# Fitting a nanobody to the charged loops of a DUF2249 domain

How can a protein grip a surface that is already well served by water? This site on a DUF2249 domain-containing protein from Bacillota is made largely of loops rich in acidic side chains, with an arginine among them and a small hydrophobic patch alongside. Covering charged groups strips away their water, a cost the binder has to repay with well-placed partners.

The target sequence is: MELDNRGLEPPEPMVRILTALKHLGDGEYILAHNDREPMFLYPRLDEMGYVYRAELQEDGSCLIAIRKPHGGETRP

The binder is a nanobody of 114 residues, starting from: QVQLVESGGGLVQVGGSLRLSCVVSGSVSDIKYMGWYRQAPGKRREMVADISRRGVAEYAGSVKGRFTISRDNAKKTSYLQMNNVKPEDTGVYYCRLNSRGSYWGQGTQVTVSS

Backbone model:
Amino acid sequence: MELDNRGLEPPEPMVRILTALKHLGDGEYILAHNDREPMFLYPRLDEMGYVYRAELQEDGSCLIAIRKPHGGETRP
Amino acid sequence: QVQLVESGGGLVQVGGSLRLSCVVSGSVSDIKYMGWYRQAPGKRREMVADISRRGVAEYAGSVKGRFTISRDNAKKTSYLQMNNVKPEDTGVYYCRLNSRGSYWGQGTQVTVSS
């Protein structure tokens, strides 16, 4: 599932990501494209037990891939 | 061309205060975010705080309640007020802005002494 959050003001990018996460199934990914690295999102993802990777782009935007942990991965 | 110039760095005693400034010069059309990052020797550069066009600020947990970011859109300037500084705040502080691209300053050293 791809979310383009560029041009949106806080808290809209986070709300859209968190809303999409509520419906995320096993083996699925969210790919979010934000205007900058979503610093506030990371502690939330850690608390919820999601696995994520963020990649800064040359234009200053950020791509964030989020998925559920695979079997054997356990988060608090 | 776009240039970011940090100022206000230096030596500060533990528990003291310091204010960093970042002035943007050159032609830039839409500054979406202005932010501050820092890098201690041997560590990765980490985000400290940023602030949106509408003034919505976000902070790293380690500085929340001690640092305040603000911006003056007319002057294309951001400020980082550092209060109650700790030794772990030592590092090079970089200003960043996001518009249609990402731009970085050259960095200003902050050293917290005991």
């Amino acid at each position: 599932m791809e979310l383009d959050n560029r041009g949106l003001e806080p808290p809209e990018p986070m709300v859209r990501i968190l809303t999409a996460l509520k419906h995320l199934g096993d083996g699925e990914y969210i790919l979010a494209h934000n205007d900058r690295e979503p610093m506030f999102l990371y502690p939330r993802l850690d608390e919820m037990g999601y696995v994520y990777r963020a990649e800064l782009q040359e234009d200053g935007s950020c791509l964030i891939a989020i998925r559920k942990p695979h079997g054997g991965e356990t988060r608090p | 061309q776009v240039q970011l110039v940090e100022s206000g760095g230096g030596l500060v005693q533990v528990g003291g205060s310091l204010r960093l400034s970042c002035v943007v010069s050159g032609s830039v059309s839409d500054i979406k975010y202005m932010g501050w990052y820092r890098q201690a020797p041997g560590k990765r550069r980490e985000m400290v705080a940023d602030i949106s066009r509408r003034g919505v600020a976000e902070y790293a947990g380690s500085v929340k309640g001690r640092f305040t970011i603000s911006r003056d859109n007319a002057k294309k300037t951001s400020y980082l007020q550092m209060n109650n500084v700790k030794p772990e705040d030592t590092g090079v502080y970089y200003c960043r802005l996001n518009s249609r691209g990402s731009y970085w300053g050259q960095g200003t050293q902050v050293t917290v002494s005991s």

Residues are numbered sequentially along each chain, not by an antibody convention. Every structure and binding change here comes from a prediction model's assessment of the interface, not from measurement. Each variant is built on, and compared with, the parent sequence, meaning the best design so far. At the outset, the model cannot place the nanobody on the target with confidence.

## The three binding loops

Variant R54T, in the binder's CDR2, has lower predicted target affinity than the parent sequence and is set aside. It exchanges a long, positive side chain for a short, neutral one. Neither version docks reliably, so there are no contacts to explain the drop.

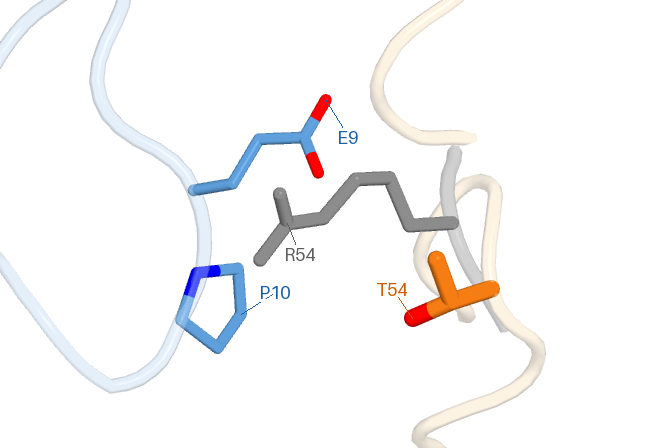
R54T near target Glu9 and Pro10, with the old side chain in gray, the new one in orange and target residues in blue. Throughout, dashed lines are the polar contacts of just the one model drawn; the discussion ignores those that don't recur across predictions.

Together, Y33V in CDR1 and R54N and E58I in CDR2 are expected to lower affinity for the target. An aromatic ring and two charges disappear at once. The binding mode remains uncertain, and no single replacement can be blamed.

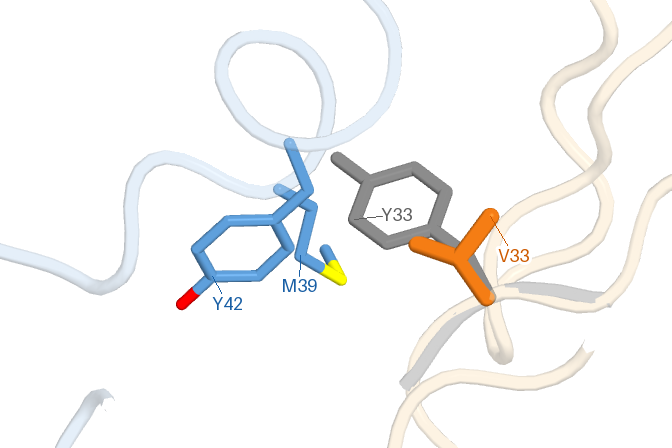
Y33V with target Met39 and Tyr42, the old binder overlaid on the new pose.

Against the parent sequence, Y59F is predicted to leave binding about the same. It removes only a hydroxyl from a CDR2 ring, and the nanobody still finds no settled position. The parent sequence stays.

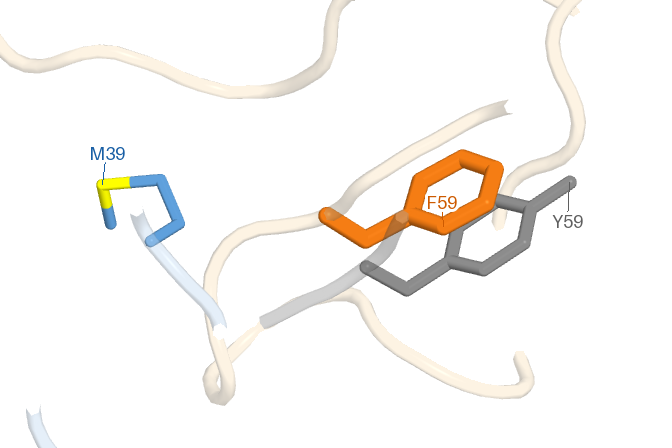
Y59F beside target Met39.

Swapping in N98E, in CDR3, gives a weaker predicted binder. An added negative charge could be unwelcome near such acidic loops, but without a trustworthy pose for either version this is only a guess.

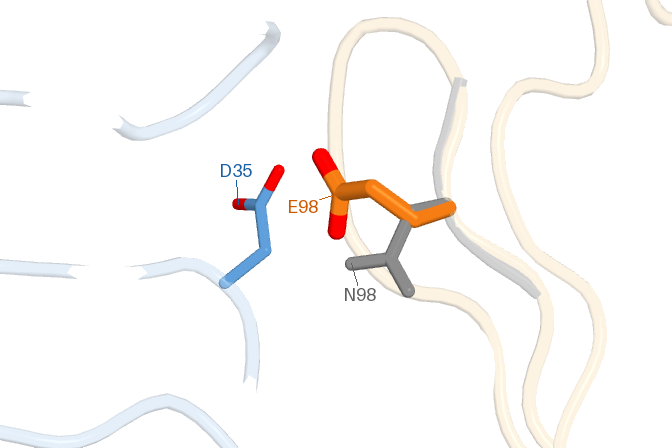
N98E and target Asp35, the old binder overlaid on the new pose.

The variant combining K32R, E58Q and Y59F has higher predicted affinity and becomes the parent sequence. A defined complex now appears. In CDR1, Arg32 lies against target Gly7 and forms a salt bridge with Asp35. In CDR2, Gln58 rests on target Arg36, Met39 and Phe40 and hydrogen bonds to the backbone of Glu37 and Met39, while Phe59 only grazes Met39.

Unlike glutamate, glutamine is neutral and can donate hydrogen bonds, which plausibly suits this stretch of backbone. Since Y59F did little alone, the other two replacements are the likelier contributors, although neither is isolated.

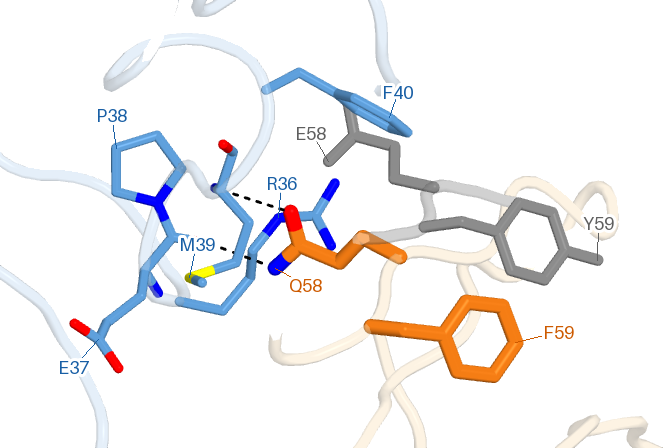
E58Q and Y59F with target Arg36, Glu37, Pro38, Met39 and Phe40.

## Around target Met39 and the Gly7 to Pro10 loop

Q58W in the binder is expected to lower affinity sharply. The packing and backbone hydrogen bonds of Gln58 give way to a complex the model can no longer place. Tryptophan might seem a natural partner for target Met39 and Phe40, but its rigid ring is probably too bulky here and cannot reproduce the amide's bonding pattern.

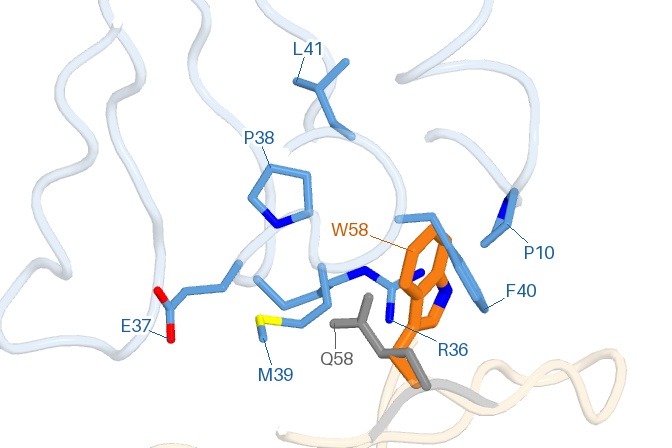
Q58W overlaid on the earlier design's pose, among target Pro10 and Arg36 through Leu41.

Relative to the parent sequence, R53Y is predicted to leave binding essentially unchanged, and it is not adopted. Arginine and tyrosine at this CDR2 position both just brush target Glu9. So slight a contact apparently leaves room for quite different chemistry.

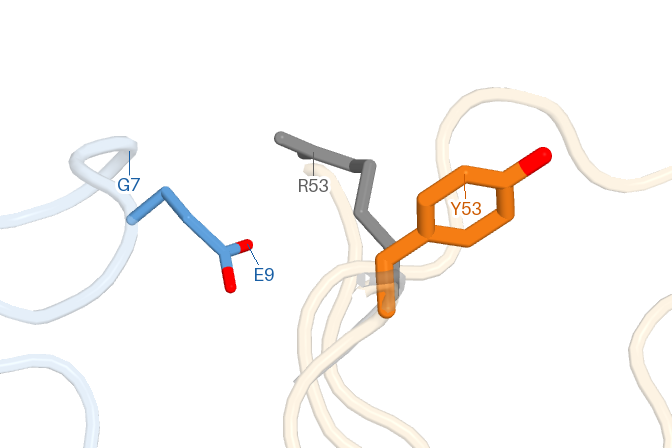
R53Y near target Gly7 and Glu9.

Introducing G101P into CDR3 makes for a weaker predicted binder. Neither residue holds a steady contact with the target, but other contacts shift: binder Arg96 gains a hydrogen bond to the backbone of target Gly60, and binder Tyr33 loses one to the backbone of Leu8. Proline restricts a backbone that glycine leaves flexible, so the effect may travel through the shape of the loop.

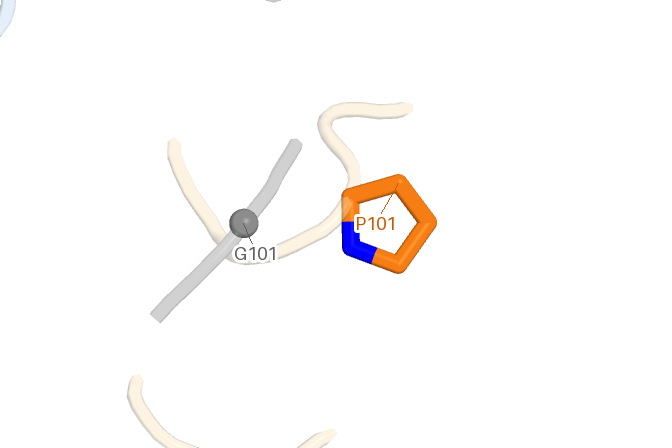
G101P, with no target residue close enough to be drawn.

## CDR1 and CDR2 across target Glu9 to Arg36

Variant Y33G has lower predicted affinity than the parent sequence. The binder's Tyr33 spans two target loops, hydrogen bonding to the backbone of Leu8 while packing against Pro10, Asp35 and Arg36. Glycine offers no side chain to fill that space, and the pose becomes uncertain.

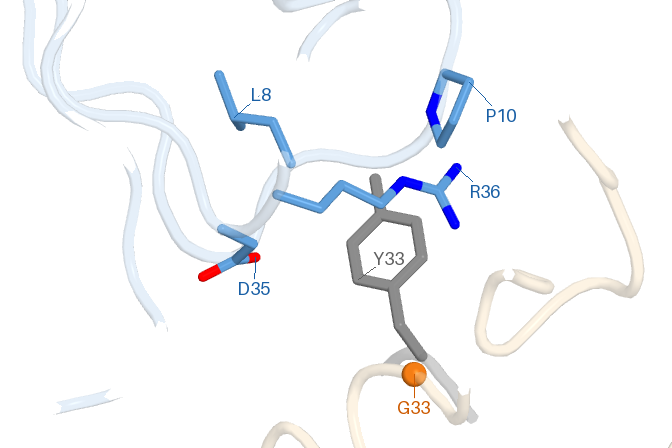
Y33G with target Leu8, Pro10, Asp35 and Arg36.

R32V, Y33I and R54T together are expected to reduce affinity. Val32 still touches target Gly7 but cannot form the salt bridge with Asp35, and Ile33 keeps only the Arg36 contact out of the tyrosine's set. Thr54 packs against target Glu9, as Arg54 did, and adds hydrogen bonds to it.

Further hydrogen bonds appear from the binder's Val56 backbone to target Arg36, from Arg96 to the Gly60 backbone, and from Asn98 to Asp35. These gains evidently do not compensate, though the cost cannot be divided among the three replacements.

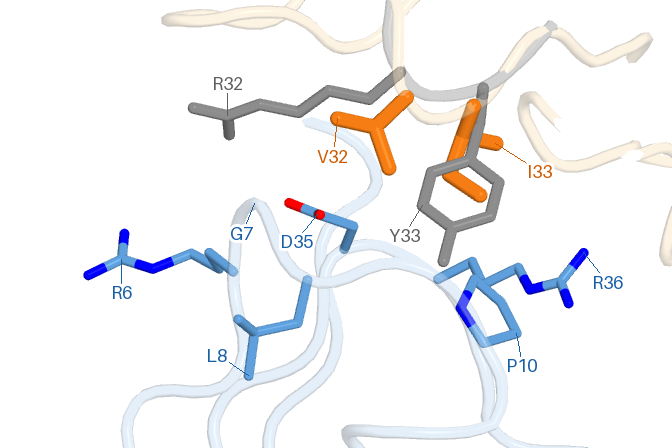
Y33I and R32V with target Arg6, Gly7, Leu8, Pro10, Asp35 and Arg36.

Against the parent sequence, Y33L is predicted to make a poorer binder. Leucine reaches only target Arg36, giving up the tyrosine's contacts with Leu8, Pro10 and Asp35, and binder Asn98 also comes away from Asp35. The bonds from binder Val56 and Arg96 to target Arg36 and Gly60 appear again without rescuing the design. Hydrophobicity alone seems insufficient at position 33, where the ring's breadth and reach probably matter.

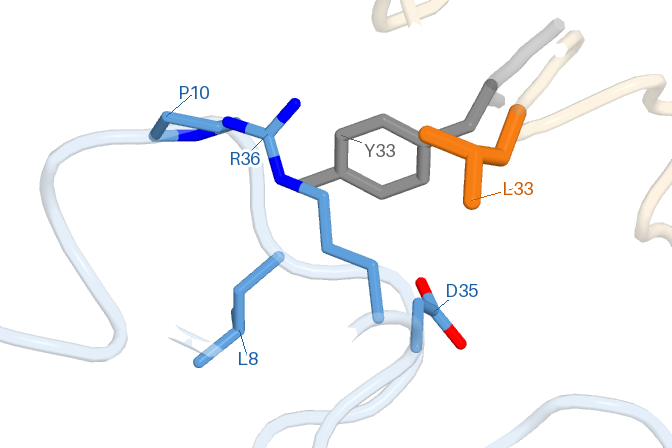
Y33L with target Leu8, Pro10, Asp35 and Arg36.

Swapping in R54K should, by prediction, leave an equally good binder, so the parent sequence stands. Lysine lies against target Glu9 just as arginine does. Both are long and positive, and this contact does not appear to distinguish them.

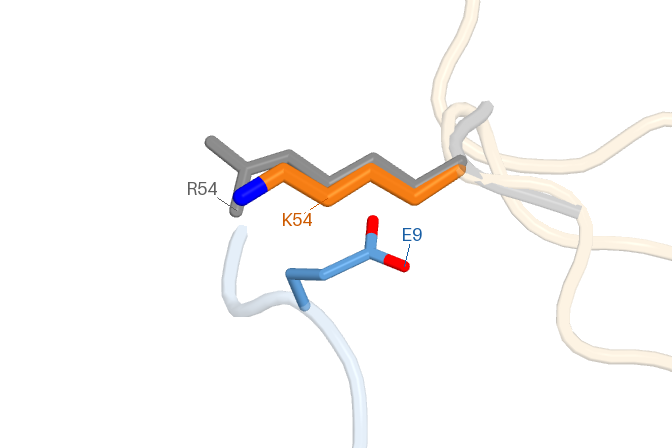
R54K beside target Glu9.

## Contacts with target Asp35, Arg36 and the Asp59 turn

The variant carrying S52G, R96I and S102A has far lower predicted affinity. In the parent sequence, Ser52 in CDR2 hydrogen bonds to target Glu9 and packs against Pro10. In CDR3, Arg96 bonds to the backbone of target Asp35 and Asp59 and lies against Gly60, while Ser102 touches Asp59 and bonds to its backbone.

None of the new side chains can make a hydrogen bond, and no reliable pose survives. Losing several polar anchors at once is a reasonable explanation, but their individual importance is unresolved.

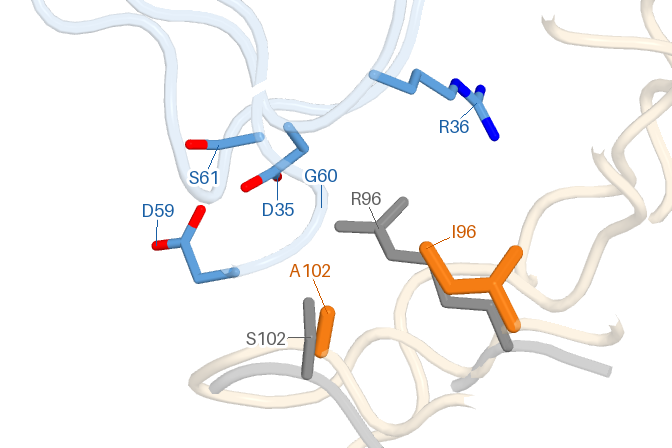
R96I and S102A with target Asp35, Arg36, Asp59, Gly60 and Ser61.

Y33R in the binder is expected to weaken affinity greatly. The tyrosine's contacts across target Leu8, Pro10, Asp35 and Arg36 vanish along with any dependable pose. Although Asp35 might attract an arginine, Arg36 could repel it, and a flexible chain is a poor substitute for a broad ring. Taken with glycine and leucine, this suggests that the position depends on tyrosine's shape.

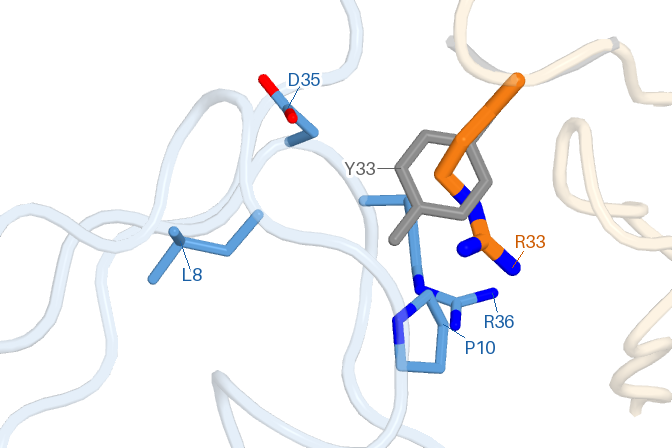
Y33R overlaid on the earlier design's pose, with target Leu8, Pro10, Asp35 and Arg36.

Compared with the parent sequence, D50E, R53V and R96Y together are predicted to give a much poorer binder, again without a settled pose. Asp50 in CDR2 had packed against target Arg36 and formed a salt bridge with it. Glutamate keeps the charge but extends it by one carbon, and tyrosine is unlikely to replace the bonds from binder Arg96 to the Asp35 and Asp59 backbone. Arg53 had only skimmed target Glu9, making it the least likely culprit, though this variant cannot separate the three.

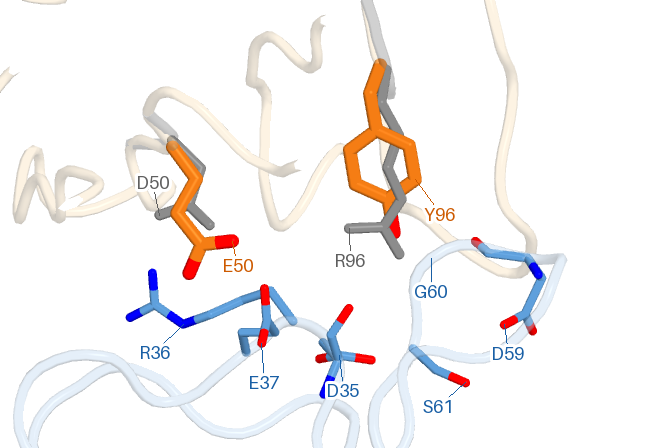
R96Y and D50E overlaid on the earlier design's pose, with target Asp35, Arg36, Glu37, Asp59, Gly60 and Ser61.

## The edge of the interface near target Gly7 and Pro10

Putting R32P into CDR1 leaves predicted binding about where it was, and the parent sequence is retained. Proline keeps the packing against target Gly7 but loses the salt bridge with Asp35, while binder Arg53 gains a hydrogen bond to the Gly7 backbone. The salt bridge therefore looks dispensable here, perhaps because that new bond or a stiffer loop makes up for it.

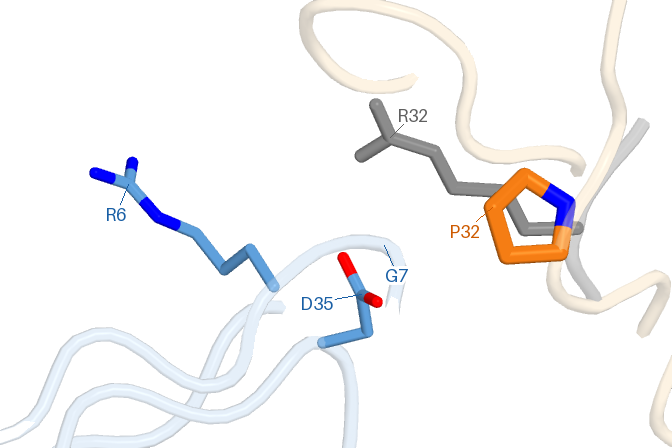
R32P with target Arg6, Gly7 and Asp35.

Variant D30N has higher predicted affinity and becomes the parent sequence. Neither residue at this CDR1 position touches the target steadily. Binder Arg32 gains packing against target Glu9, yet Tyr33 loses its bond to the Leu8 backbone, and Ser52 loses its bond to Glu9 and its packing against Pro10. These contacts do not explain the improvement. Removing a negative charge may instead ease longer-range repulsion from the acidic site.

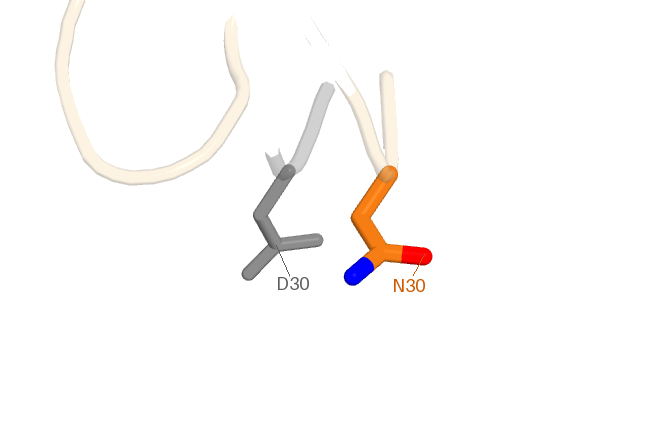
D30N, with no target residue near enough to be drawn.

S52T in the binder is expected to raise affinity, and it too is carried forward. Ser52 now has only a glancing contact with target Pro10, whereas threonine lightly touches both Pro10 and Arg36. The hydrogen bond from binder Tyr33 to the Leu8 backbone also returns. The added methyl group may fill a small gap or help steady the neighbouring ring.

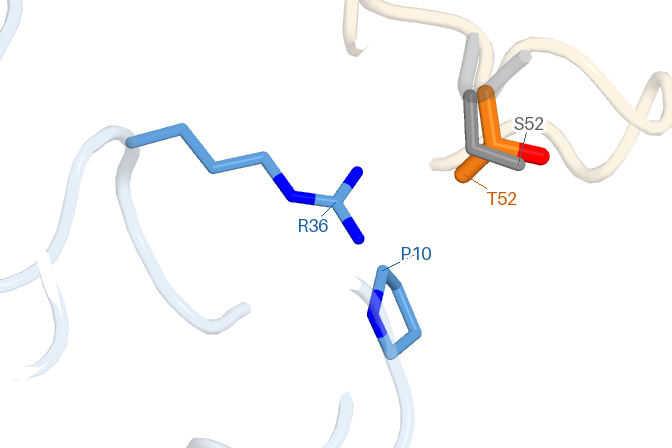
S52T with target Pro10 and Arg36.

Against this parent sequence, R32N is predicted to leave a far poorer binder. Arginine packs against target Gly7 and Glu9 and pairs with Asp35, while the shorter, neutral asparagine merely grazes Leu8, Glu9 and Asp35. Binder Arg96 also loses its bond to the Asp59 backbone, although Asp50 gains packing against target Arg36.

Because proline was tolerated in an earlier parent sequence, lost charge may not be the whole explanation. Asparagine also gives up the Gly7 packing that both arginine and proline provide.

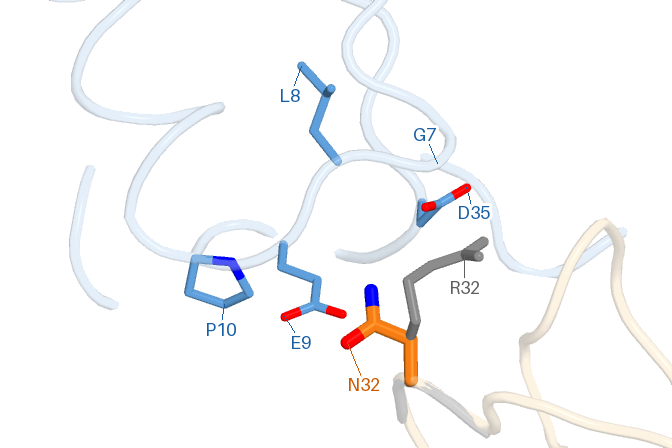
R32N with target Gly7, Leu8, Glu9, Pro10 and Asp35.

## What this target asks of a binder

The best design carries D30N, K32R, S52T, E58Q and Y59F. Its predicted binding is far better than that of the starting nanobody, although the modelled interface is only moderately confident.

Its sequence is: QVQLVESGGGLVQVGGSLRLSCVVSGSVSNIRYMGWYRQAPGKRREMVADITRRGVAQFAGSVKGRFTISRDNAKKTSYLQMNNVKPEDTGVYYCRLNSRGSYWGQGTQVTVSS

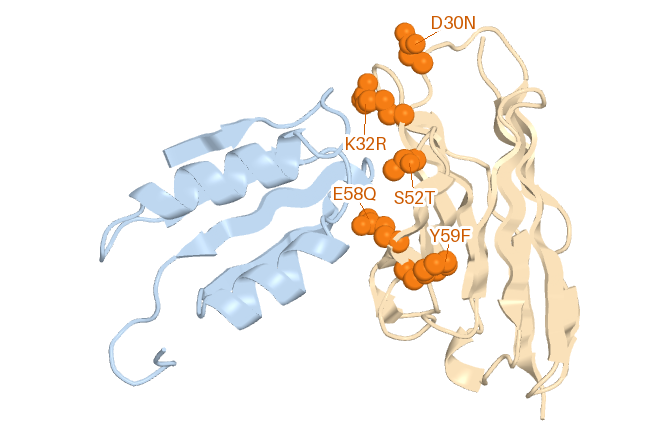
The final complex, with the target in pale blue, the binder in pale orange and side chains that differ from the start as orange spheres.

The predictions favor a binder with Tyr33 spanning target Leu8, Pro10, Asp35 and Arg36, and with Gln58 offering a neutral amide to the backbone of Glu37 and Met39. Position 32 appears to need close packing against target Gly7, which arginine supplies along with a salt bridge to Asp35. Neutral asparagine is preferred over aspartate at position 30, and threonine over serine at 52.

Around this core, binder Asp50 pairs with target Arg36, Arg96 and Ser102 hydrogen bond to the Asp59 backbone, and Asn98 rests on Asp35. Asp50, Arg96 and Ser102 look worth keeping, though they were only replaced in combinations. The binder's framework also takes part: Tyr37 meets target Leu56, Met47 meets Met39, Trp104 covers Asp59 and Gly60, and Arg45 bonds to the backbone of the target's Glu58. Positions 53 and 54 near target Glu9 accepted tyrosine and lysine respectively, although Arg53 forms a salt bridge with Glu9 in the final model.

The predictions argue against glycine, leucine or arginine at binder position 33, tryptophan at 58, asparagine at 32 and proline at 101, and more tentatively against glutamate at 98 and threonine at 54. Overall, they favor side chains that fit the loops closely and satisfy their exposed backbone, with little added bulk and no unpaired negative charge.